The target is a cupin domain-containing protein from Paracoccaceae: MDKPADAAPGASDPVTPGSGIVSRPAPERVVEGDPVFTTWEISEIPAATGFWSGTPGAHRMARDRRTWEQFLLLEGEIELTPEGGATVRHGAGAAVTIPAGFTGIWRTLSPVRKYDVTLAL

The starting binder is a nanobody: DVQLVESGGGLVQAGGSLRLSCAASGFDFRYSGMYWGRQAPGKGREWVSGISVRYGSIAYASSVKGRFTISRDNAKNTLYLQMNNLKPEDTALYYCVKSPGDLGWNIWGDLDAQYWGQGTQVTVSS

Structure prediction before any mutation:
């Protein structure tokens, strides 16, 4: 008898266990609008993983030199503009890496949801 | 060993202000999410405000938004809570809280697994 795969590694549904943690970028990081984040944390060890959603707006990102993230965009569209670089647009289905030490602007063009993994290098 | 030492509590009249401090040691303060929690007499613990390192963002409980401001000073390994326009319902033992991991929010997870200080008493008289 095959051992049950612990009900198979299942998707974590961020809307089922509670409403998440609502937050906003620190005020000095707001570039446009009033973006509101909601975060559902799944794990923190060995890597910080979870779901995140954001409403339209733009905010500045300044990641520590050891903070690396990869995310899968589940819904919506964003633009990422590295400091001194060109704007790149991403839509649902994109897998995107935010390299350690990234600085730039995150623009949420429509309501977005992502699954993300963050490592401290 | 993780150590969190709160201070700055006291007795204050309604409408007044207090600034709480939390001296932290035993971990790399720069990379840890930090939170303030509180427990009123006869009530359960309540999350008040947090700073996420992972998202560079700040969250407040609805009951304190607009009146309380959380901040941190990484050079001094200190977390702050500026409390303005205090109300009698803000009376509680206030705790500094560290996430069990280095990057997470873990505000609503297993509160018993998080690192808590001893607390500093805030009493708001009417």
């Amino acid at each position: 008898m095959d051992k049950p795969a612990d009900a198979a590694p299942g998707a974590s549904d961020p809307v089922t266990p509670g409403s998440g943690i609502v937050s906003r970028p620190a005020p000095e990081r707001v570039v446009e609008g009033d973006p509101v984040f909601t975060t559902w944390e799944i794990s923190e060890i060995p890597a910080a993983t979870g779901f995140w959603s954001g409403t339209p707006g733009a905010h500045r990102m300044a990641r520590d030199r050891r903070t690396w993230e990869q995310f899968l965009l589940l819904e919506g569209e964003i633009e990422l503009t590295p400091e001194g670089g060109a704007t790149v647009r991403h839509g649902a289905g994109a897998a995107v890496t935010i390299p350690a030490g990234f600085t730039g602007i995150w623009r949420t063009l429509s309501p977005v949801r992502k699954y993300d993994v963050t490592l401290a290098l | 060993d993780v150590q969190l030492v709160e201070s700055g509590g006291g007795l204050v009249q309604a409408g007044g202000s207090l600034r709480l401090s939390c001296a932290a040691s035993g971990f790399d303060f720069r990379y840890s999410g930090m939170y303030w929690g509180r427990q009123a007499p006869g009530k359960g613990r309540e999350w008040v405000s947090g700073i996420s390192v992972r998202y560079g963002s700040i969250a407040y409980a609805s009951s304190v938004k607009g009146r309380f401001t959380i901040s941190r000073d990484n050079a001094k390994n200190t977390l702050y809570l500026q409390m303005n326009n205090l109300k009698p319902e803000d009376t509680a033992l206030y705790y500094c809280v560290k996430s069990p991991g280095d990057l997470g929010w873990n505000i609503w997870g297993d509160l018993d697994a998080q690192y808590w200080g001893q607390g500093t008493q805030v009493t708001v008289s009417s």

The site is largely a face of target strands, including Ile21, Ser23, Arg24, Thr39, Trp52, Asp116 and Thr118, with Glu44 and Asp64 in nearby loops. The nanobody meets it mainly through its CDR2 and CDR3 loops, with a contribution from CDR1. Numbering is sequential along each chain, without an antibody scheme, and every swap is in the binder. None of these binders was made or assayed, so all structures and outcomes are computed.

## Design 1: Tyr31 and Ile58

In CDR1, Tyr31 rests against target Asp64. In CDR2, Ile58 touches target Ala26 and forms a backbone hydrogen bond with target Arg24. What happens when both become Leu?

Prediction: The design ranks far better than the start, and both swaps are kept. The binder repositions, Leu31 adds target Arg66, and Leu58 preserves the old contacts. The fit may be closer, though neither swap can take sole credit.

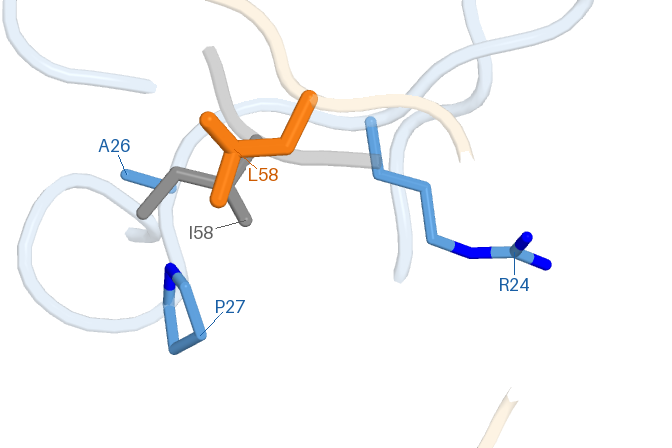
Ile58 to Leu near target Arg24, Ala26 and Pro27, with the old side chain gray, the new one orange and target residues blue. Each close-up shows one of several predicted models, with close polar atoms joined by dashes; the discussion ignores those that don't recur across predictions.

## Design 2: Gly56

Gly56 in CDR2 only grazes target Arg24, Pro25, Ala26 and Arg29. Is there room for Gly56 to Glu?

Prediction: This swap is predicted to stabilize the complex and is carried forward. Glu56 forms salt bridges with target Arg29 and Arg63, lies along Met61 to Arg63, and hydrogen-bonds to the Ala62 backbone. Its negative charge probably suits the two arginines.

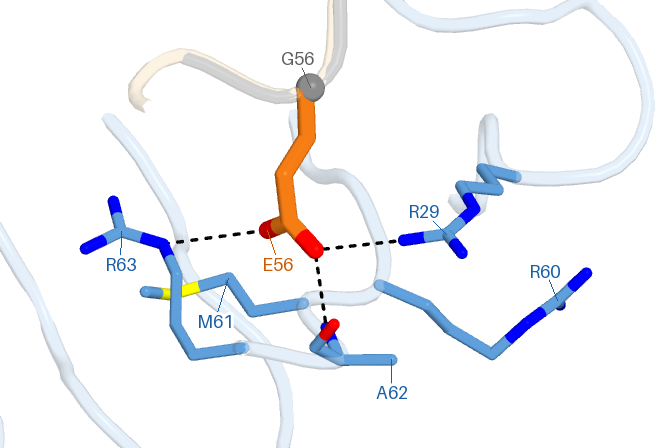
Gly56 to Glu beside target Arg29 and Arg60 to Arg63.

## Design 3: Ser99

Ser99 in CDR3 brushes target Glu44. How does Ser99 to Asn fare?

Prediction: It ranks worse than the best design so far and is dropped. Asn99 finds no lasting partner, the binder moves, and contacts with target Glu44, Arg63 and Thr118 disappear elsewhere. The larger side chain may disturb the loop.

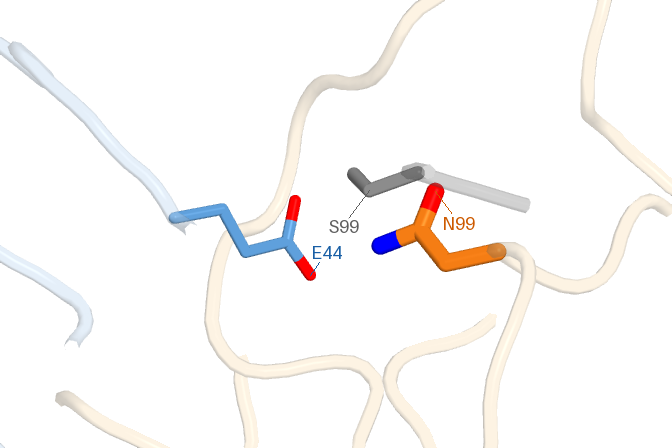
Ser99 to Asn near target Glu44.

## Design 4: Trp105

Trp105 in CDR3 leans on target Ile21, and its backbone hydrogen-bonds to target Glu41. What follows from Trp105 to Ser?

Prediction: The design is predicted to bind worse, so Trp105 stays. Ser105 scarcely reaches Ile21, and the repositioned binder loses other CDR3 contacts. A small polar group probably cannot replace the ring's hydrophobic surface.

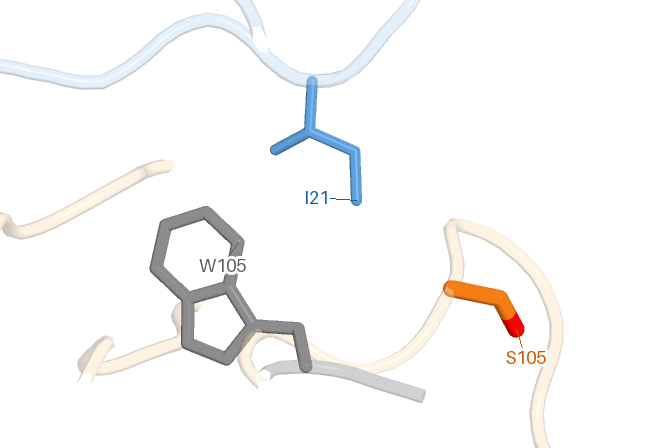
Trp105 to Ser near target Ile21, with the old binder overlaid on the new pose.

## Design 5: Glu56, Gly101 and Gly109

Glu56 bridges target Arg29 and Arg63. In CDR3, Gly101 makes a backbone hydrogen bond to target Glu44, and Gly109 skims target Ala8 and Pro9. What about Glu56 to Asp, Gly101 to Asp and Gly109 to Ile together?

Prediction: The trio ranks far worse and is discarded. In a shifted pose, Asp56 keeps both salt bridges but loses the other contacts, Asp101 sits near the similarly negative Glu44, and Ile109 has no consistent partner. Shorter reach and repulsion could both contribute.

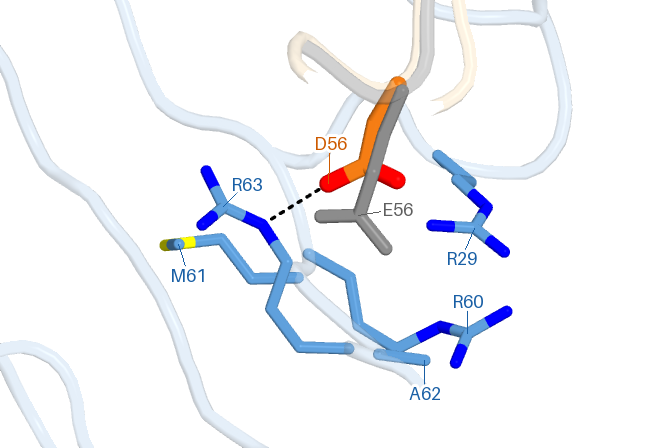
Glu56 to Asp beside target Arg29 and Arg60 to Arg63.

## Design 6: Arg54

Arg54 in CDR2 lies against target Ala48, Thr49 and Thr118, with a salt bridge to Asp116 and a backbone hydrogen bond to Arg63. How does Arg54 to Tyr compare?

Prediction: It is predicted to destabilize the complex greatly, so Arg54 remains. Tyr54 makes only glancing contact with Arg63 and Thr118, and binder Glu56 loses some packing. A rigid, neutral ring seems unable to follow arginine's path.

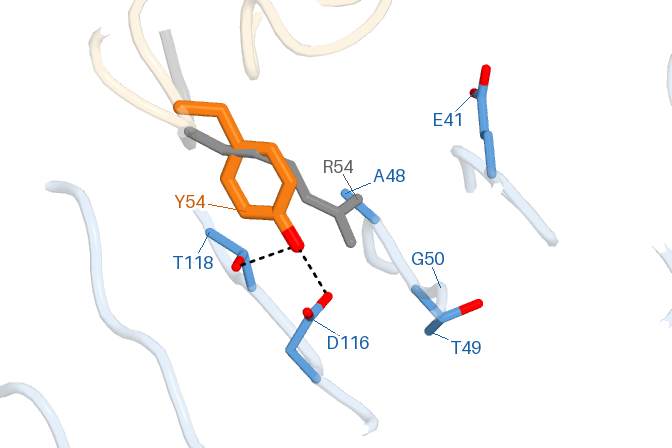
Arg54 to Tyr among target Glu41, Ala48, Thr49, Asp116 and Thr118.

## Design 7: Ser52, Gly101 and Gly104

Ser52 in CDR2 has no regular partner, Gly101 bonds to target Glu44 through its backbone, and Gly104 in CDR3 grazes target Glu41. What do Ser52 to Leu, Gly101 to Tyr and Gly104 to Ser do?

Prediction: Together they rank better, and all join the best design so far. Leu52 meets target Thr39, Tyr101 covers target Glu44 and Ile45, and Ser104 hydrogen-bonds to Glu41, as does the backbone of binder Asn106. These shared gains apparently outweigh Arg54's lost contacts, including its salt bridge.

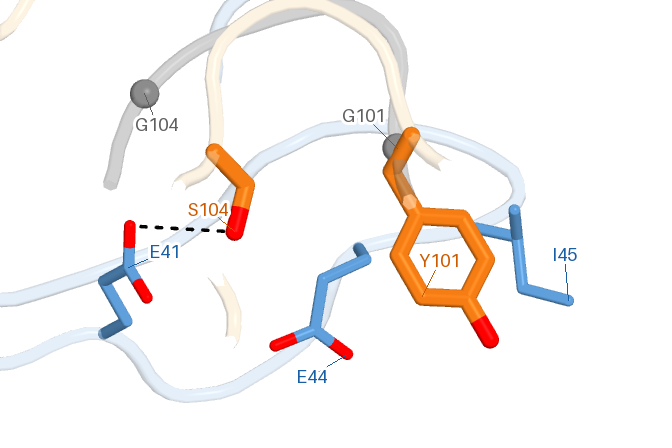
Gly101 to Tyr and Gly104 to Ser near target Glu41, Glu44 and Ile45.

## Design 8: Leu31 and Leu58

Leu31 touches target Asp64 and Arg66, while Leu58 contacts target Arg24 and Ala26. Do Leu31 to Ile and Leu58 to Phe matter?

Prediction: The ranking is about level, and the leucines stay. Both new residues keep the same partners, while gains and losses elsewhere seem to cancel. The bond to Arg24 uses the backbone, which may explain the tolerance at 58.

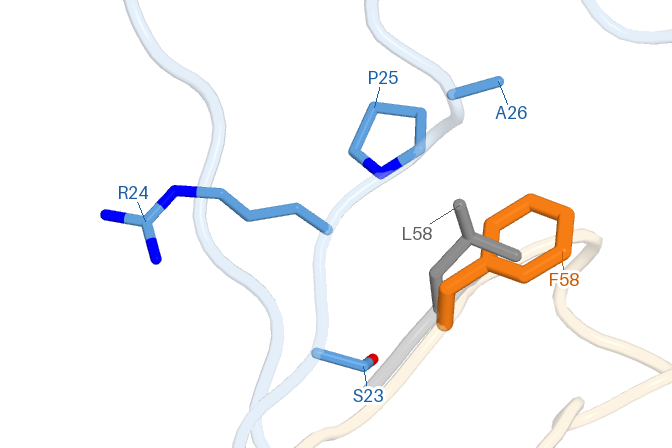
Leu58 to Phe beside target Ser23 to Ala26.

## Design 9: Trp105, Ile107 and Leu111

In CDR3, Trp105 contacts target Ile21 and Glu41, Ile107 lightly touches both, and Leu111 rests on target Met1. What comes of Trp105 to Asn, Ile107 to Met and Leu111 to Asp?

Prediction: Much worse binding is predicted, and none is kept. No new residue holds a contact, the binder moves, and CDR1 rearranges against the target. Lost hydrophobic surface is a plausible cause, consistent with Ser105 earlier.

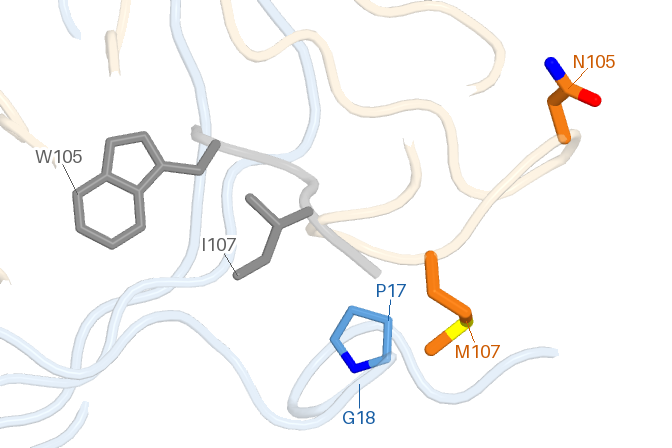
Trp105 to Asn and Ile107 to Met with target Pro17 and Gly18, the old binder overlaid on the new pose.

## Design 10: Ser57 and Asp112

Ser57 in CDR2 hydrogen-bonds to target Ser23 and touches Arg24 and Phe37; Asp112 in CDR3 has no stable partner. What is the effect of Ser57 to Pro with Asp112 to Asn?

Prediction: The pair ranks far worse and is set aside. The binder cannot be placed reliably, so its contacts are unknown. Proline lacks serine's hydroxyl and constrains the backbone, making it a suspect, but Asn112 cannot be cleared.

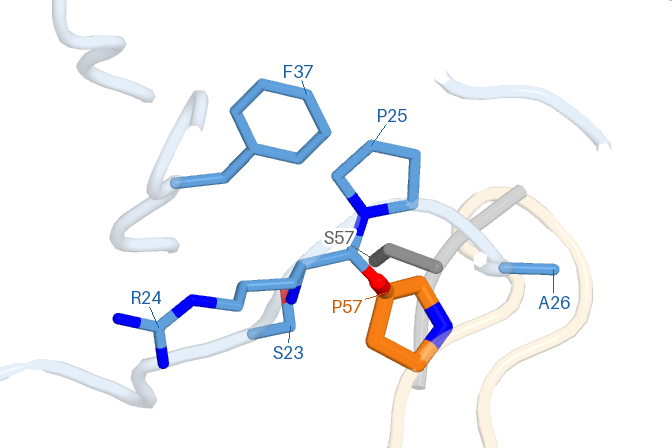
Ser57 to Pro near target Ser23, Arg24 and Phe37.

## Design 11: Tyr55

Tyr55 in CDR2 nestles against target Thr39 and Trp52 and hydrogen-bonds to Asp116. Does Tyr55 to Lys suit these neighbours?

Prediction: The swap is predicted to destabilize the complex, so Tyr55 stays. Lys55 still touches Thr39 and Trp52 and forms a salt bridge with Asp116, but approaches the positive target Lys114. Repulsion and the missing ring may outweigh that bridge.

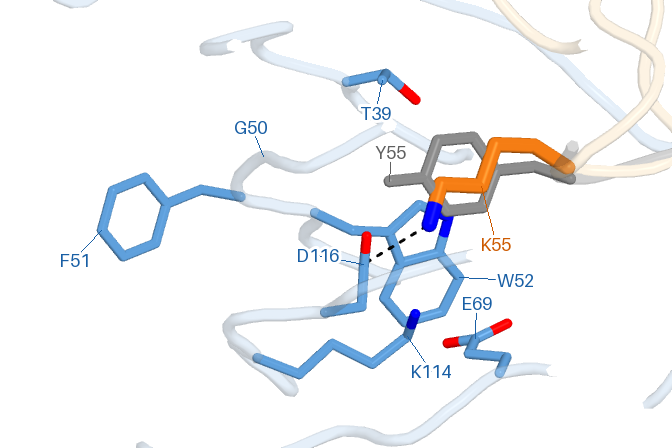
Tyr55 to Lys among target Thr39, Trp52, Lys114 and Asp116.

## Design 12: Leu31 and Ser104

Leu31 sits against target Asp64 and Arg66, and Ser104 hydrogen-bonds to target Glu41. How do Leu31 to Phe and Ser104 to Gly rank?

Prediction: They rank worse and are not retained. Phe31 adds target Ala120, but the binder shifts, and both Gly104 and Trp105 lack their bonds to Glu41. Either the added bulk or the missing hydroxyl could be responsible.

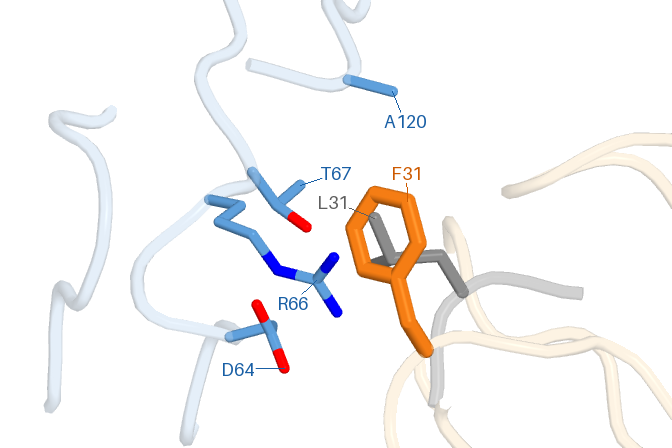
Leu31 to Phe near target Asp64, Arg66, Thr67 and Ala120.

## Design 13: Arg54

Arg54 now lies along target Ala48 and Thr118, without its salt bridge. What does Arg54 to Asn change?

Prediction: This design is predicted to bind far worse, and Arg54 stays. Asn54 reaches only Thr118, and the binder moves, trading contacts elsewhere. As with Tyr54, the result suggests that arginine's long, flexible shape matters, perhaps along with its charge.

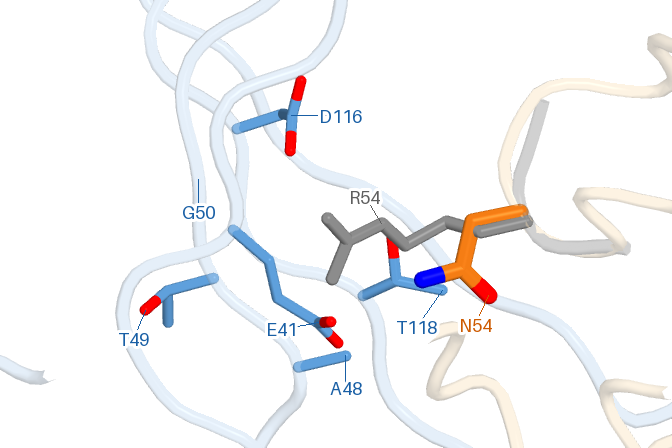
Arg54 to Asn among target Glu41, Ala48, Thr49, Asp116 and Thr118.

## Design 14: Trp108

Trp108 in CDR3 covers target Ala7 and Ala8. What happens with Trp108 to Asn?

Prediction: The ranking is essentially unchanged, and the best design so far stands. Asn108 only skims target Glu41, while binder Arg54, Ser104 and Ile107 gain contacts. Those may compensate, or the target's terminal loop may offer little to hold.

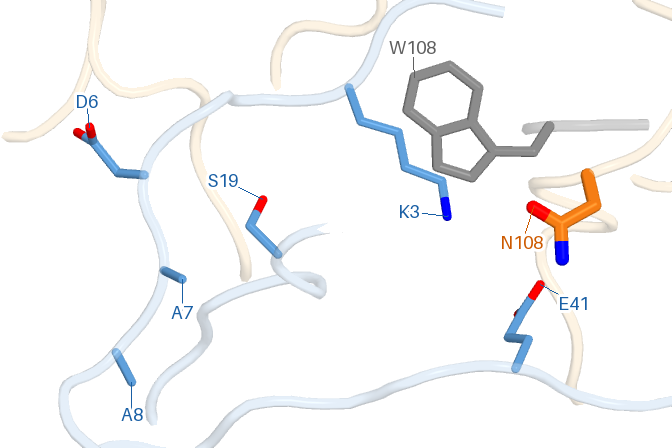
Trp108 to Asn near target Ala7, Ala8 and Glu41.

## Design 15: Tyr55 and Ala59

Tyr55 contacts target Thr39, Trp52 and Asp116, and Ala59 in CDR2 touches target Ser23. What about Tyr55 to His with Ala59 to Tyr?

Prediction: A large destabilization is predicted, and both are dropped. His55 loses Asp116, Tyr59 meets target Ile21, and the shifted binder gives up two hydrogen bonds to target Glu41. Histidine may be too short, or Tyr59 too bulky.

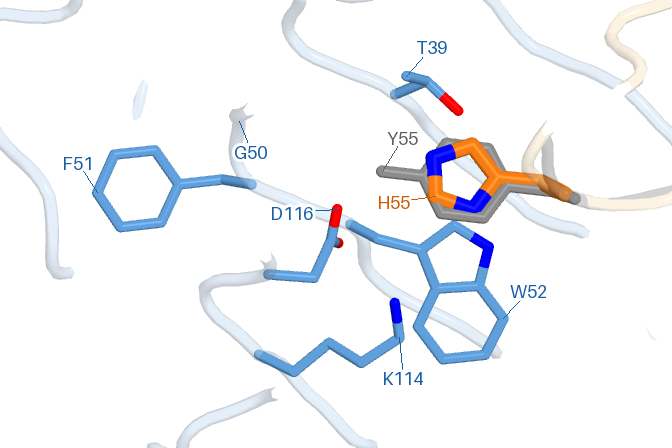
Tyr55 to His among target Thr39, Trp52, Lys114 and Asp116.

## What this target wants

Design 7 is the best overall and ranks far above the start, with a confidently modelled interface. It carries Leu31, Leu52, Glu56, Leu58, Tyr101 and Ser104.

Final sequence: DVQLVESGGGLVQAGGSLRLSCAASGFDFRLSGMYWGRQAPGKGREWVSGILVRYESLAYASSVKGRFTISRDNAKNTLYLQMNNLKPEDTALYYCVKSPYDLSWNIWGDLDAQYWGQGTQVTVSS

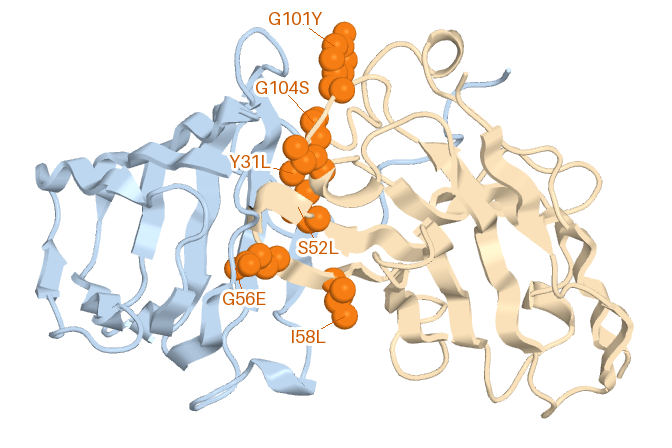
The whole final complex, with the target pale blue, the binder pale orange and side chains that differ from the start as orange spheres.

The predictions favor an interface centred on binder CDR2: a long Arg54 along target Ala48 and Thr118, Tyr55 against target Trp52 and Asp116, and an acidic Glu56 between target Arg29 and Arg63. In CDR3, they favor a large hydrophobic Trp105 over target Ile21.

Other preferences rest on combined swaps: aliphatic residues at binder positions 31 and 52, Ser57 beside target Ser23, Tyr101 over target Glu44 and Ile45, and Ser104's hydroxyl at target Glu41. Positions 58 and 108 appear more tolerant.

The predictions argue against Tyr or Asn at 54, Lys at 55 beside target Lys114, Asn at 99 and small polar residues at 105. With less certainty, they also discourage Pro at 57 and an acid at 101, next to target Glu44.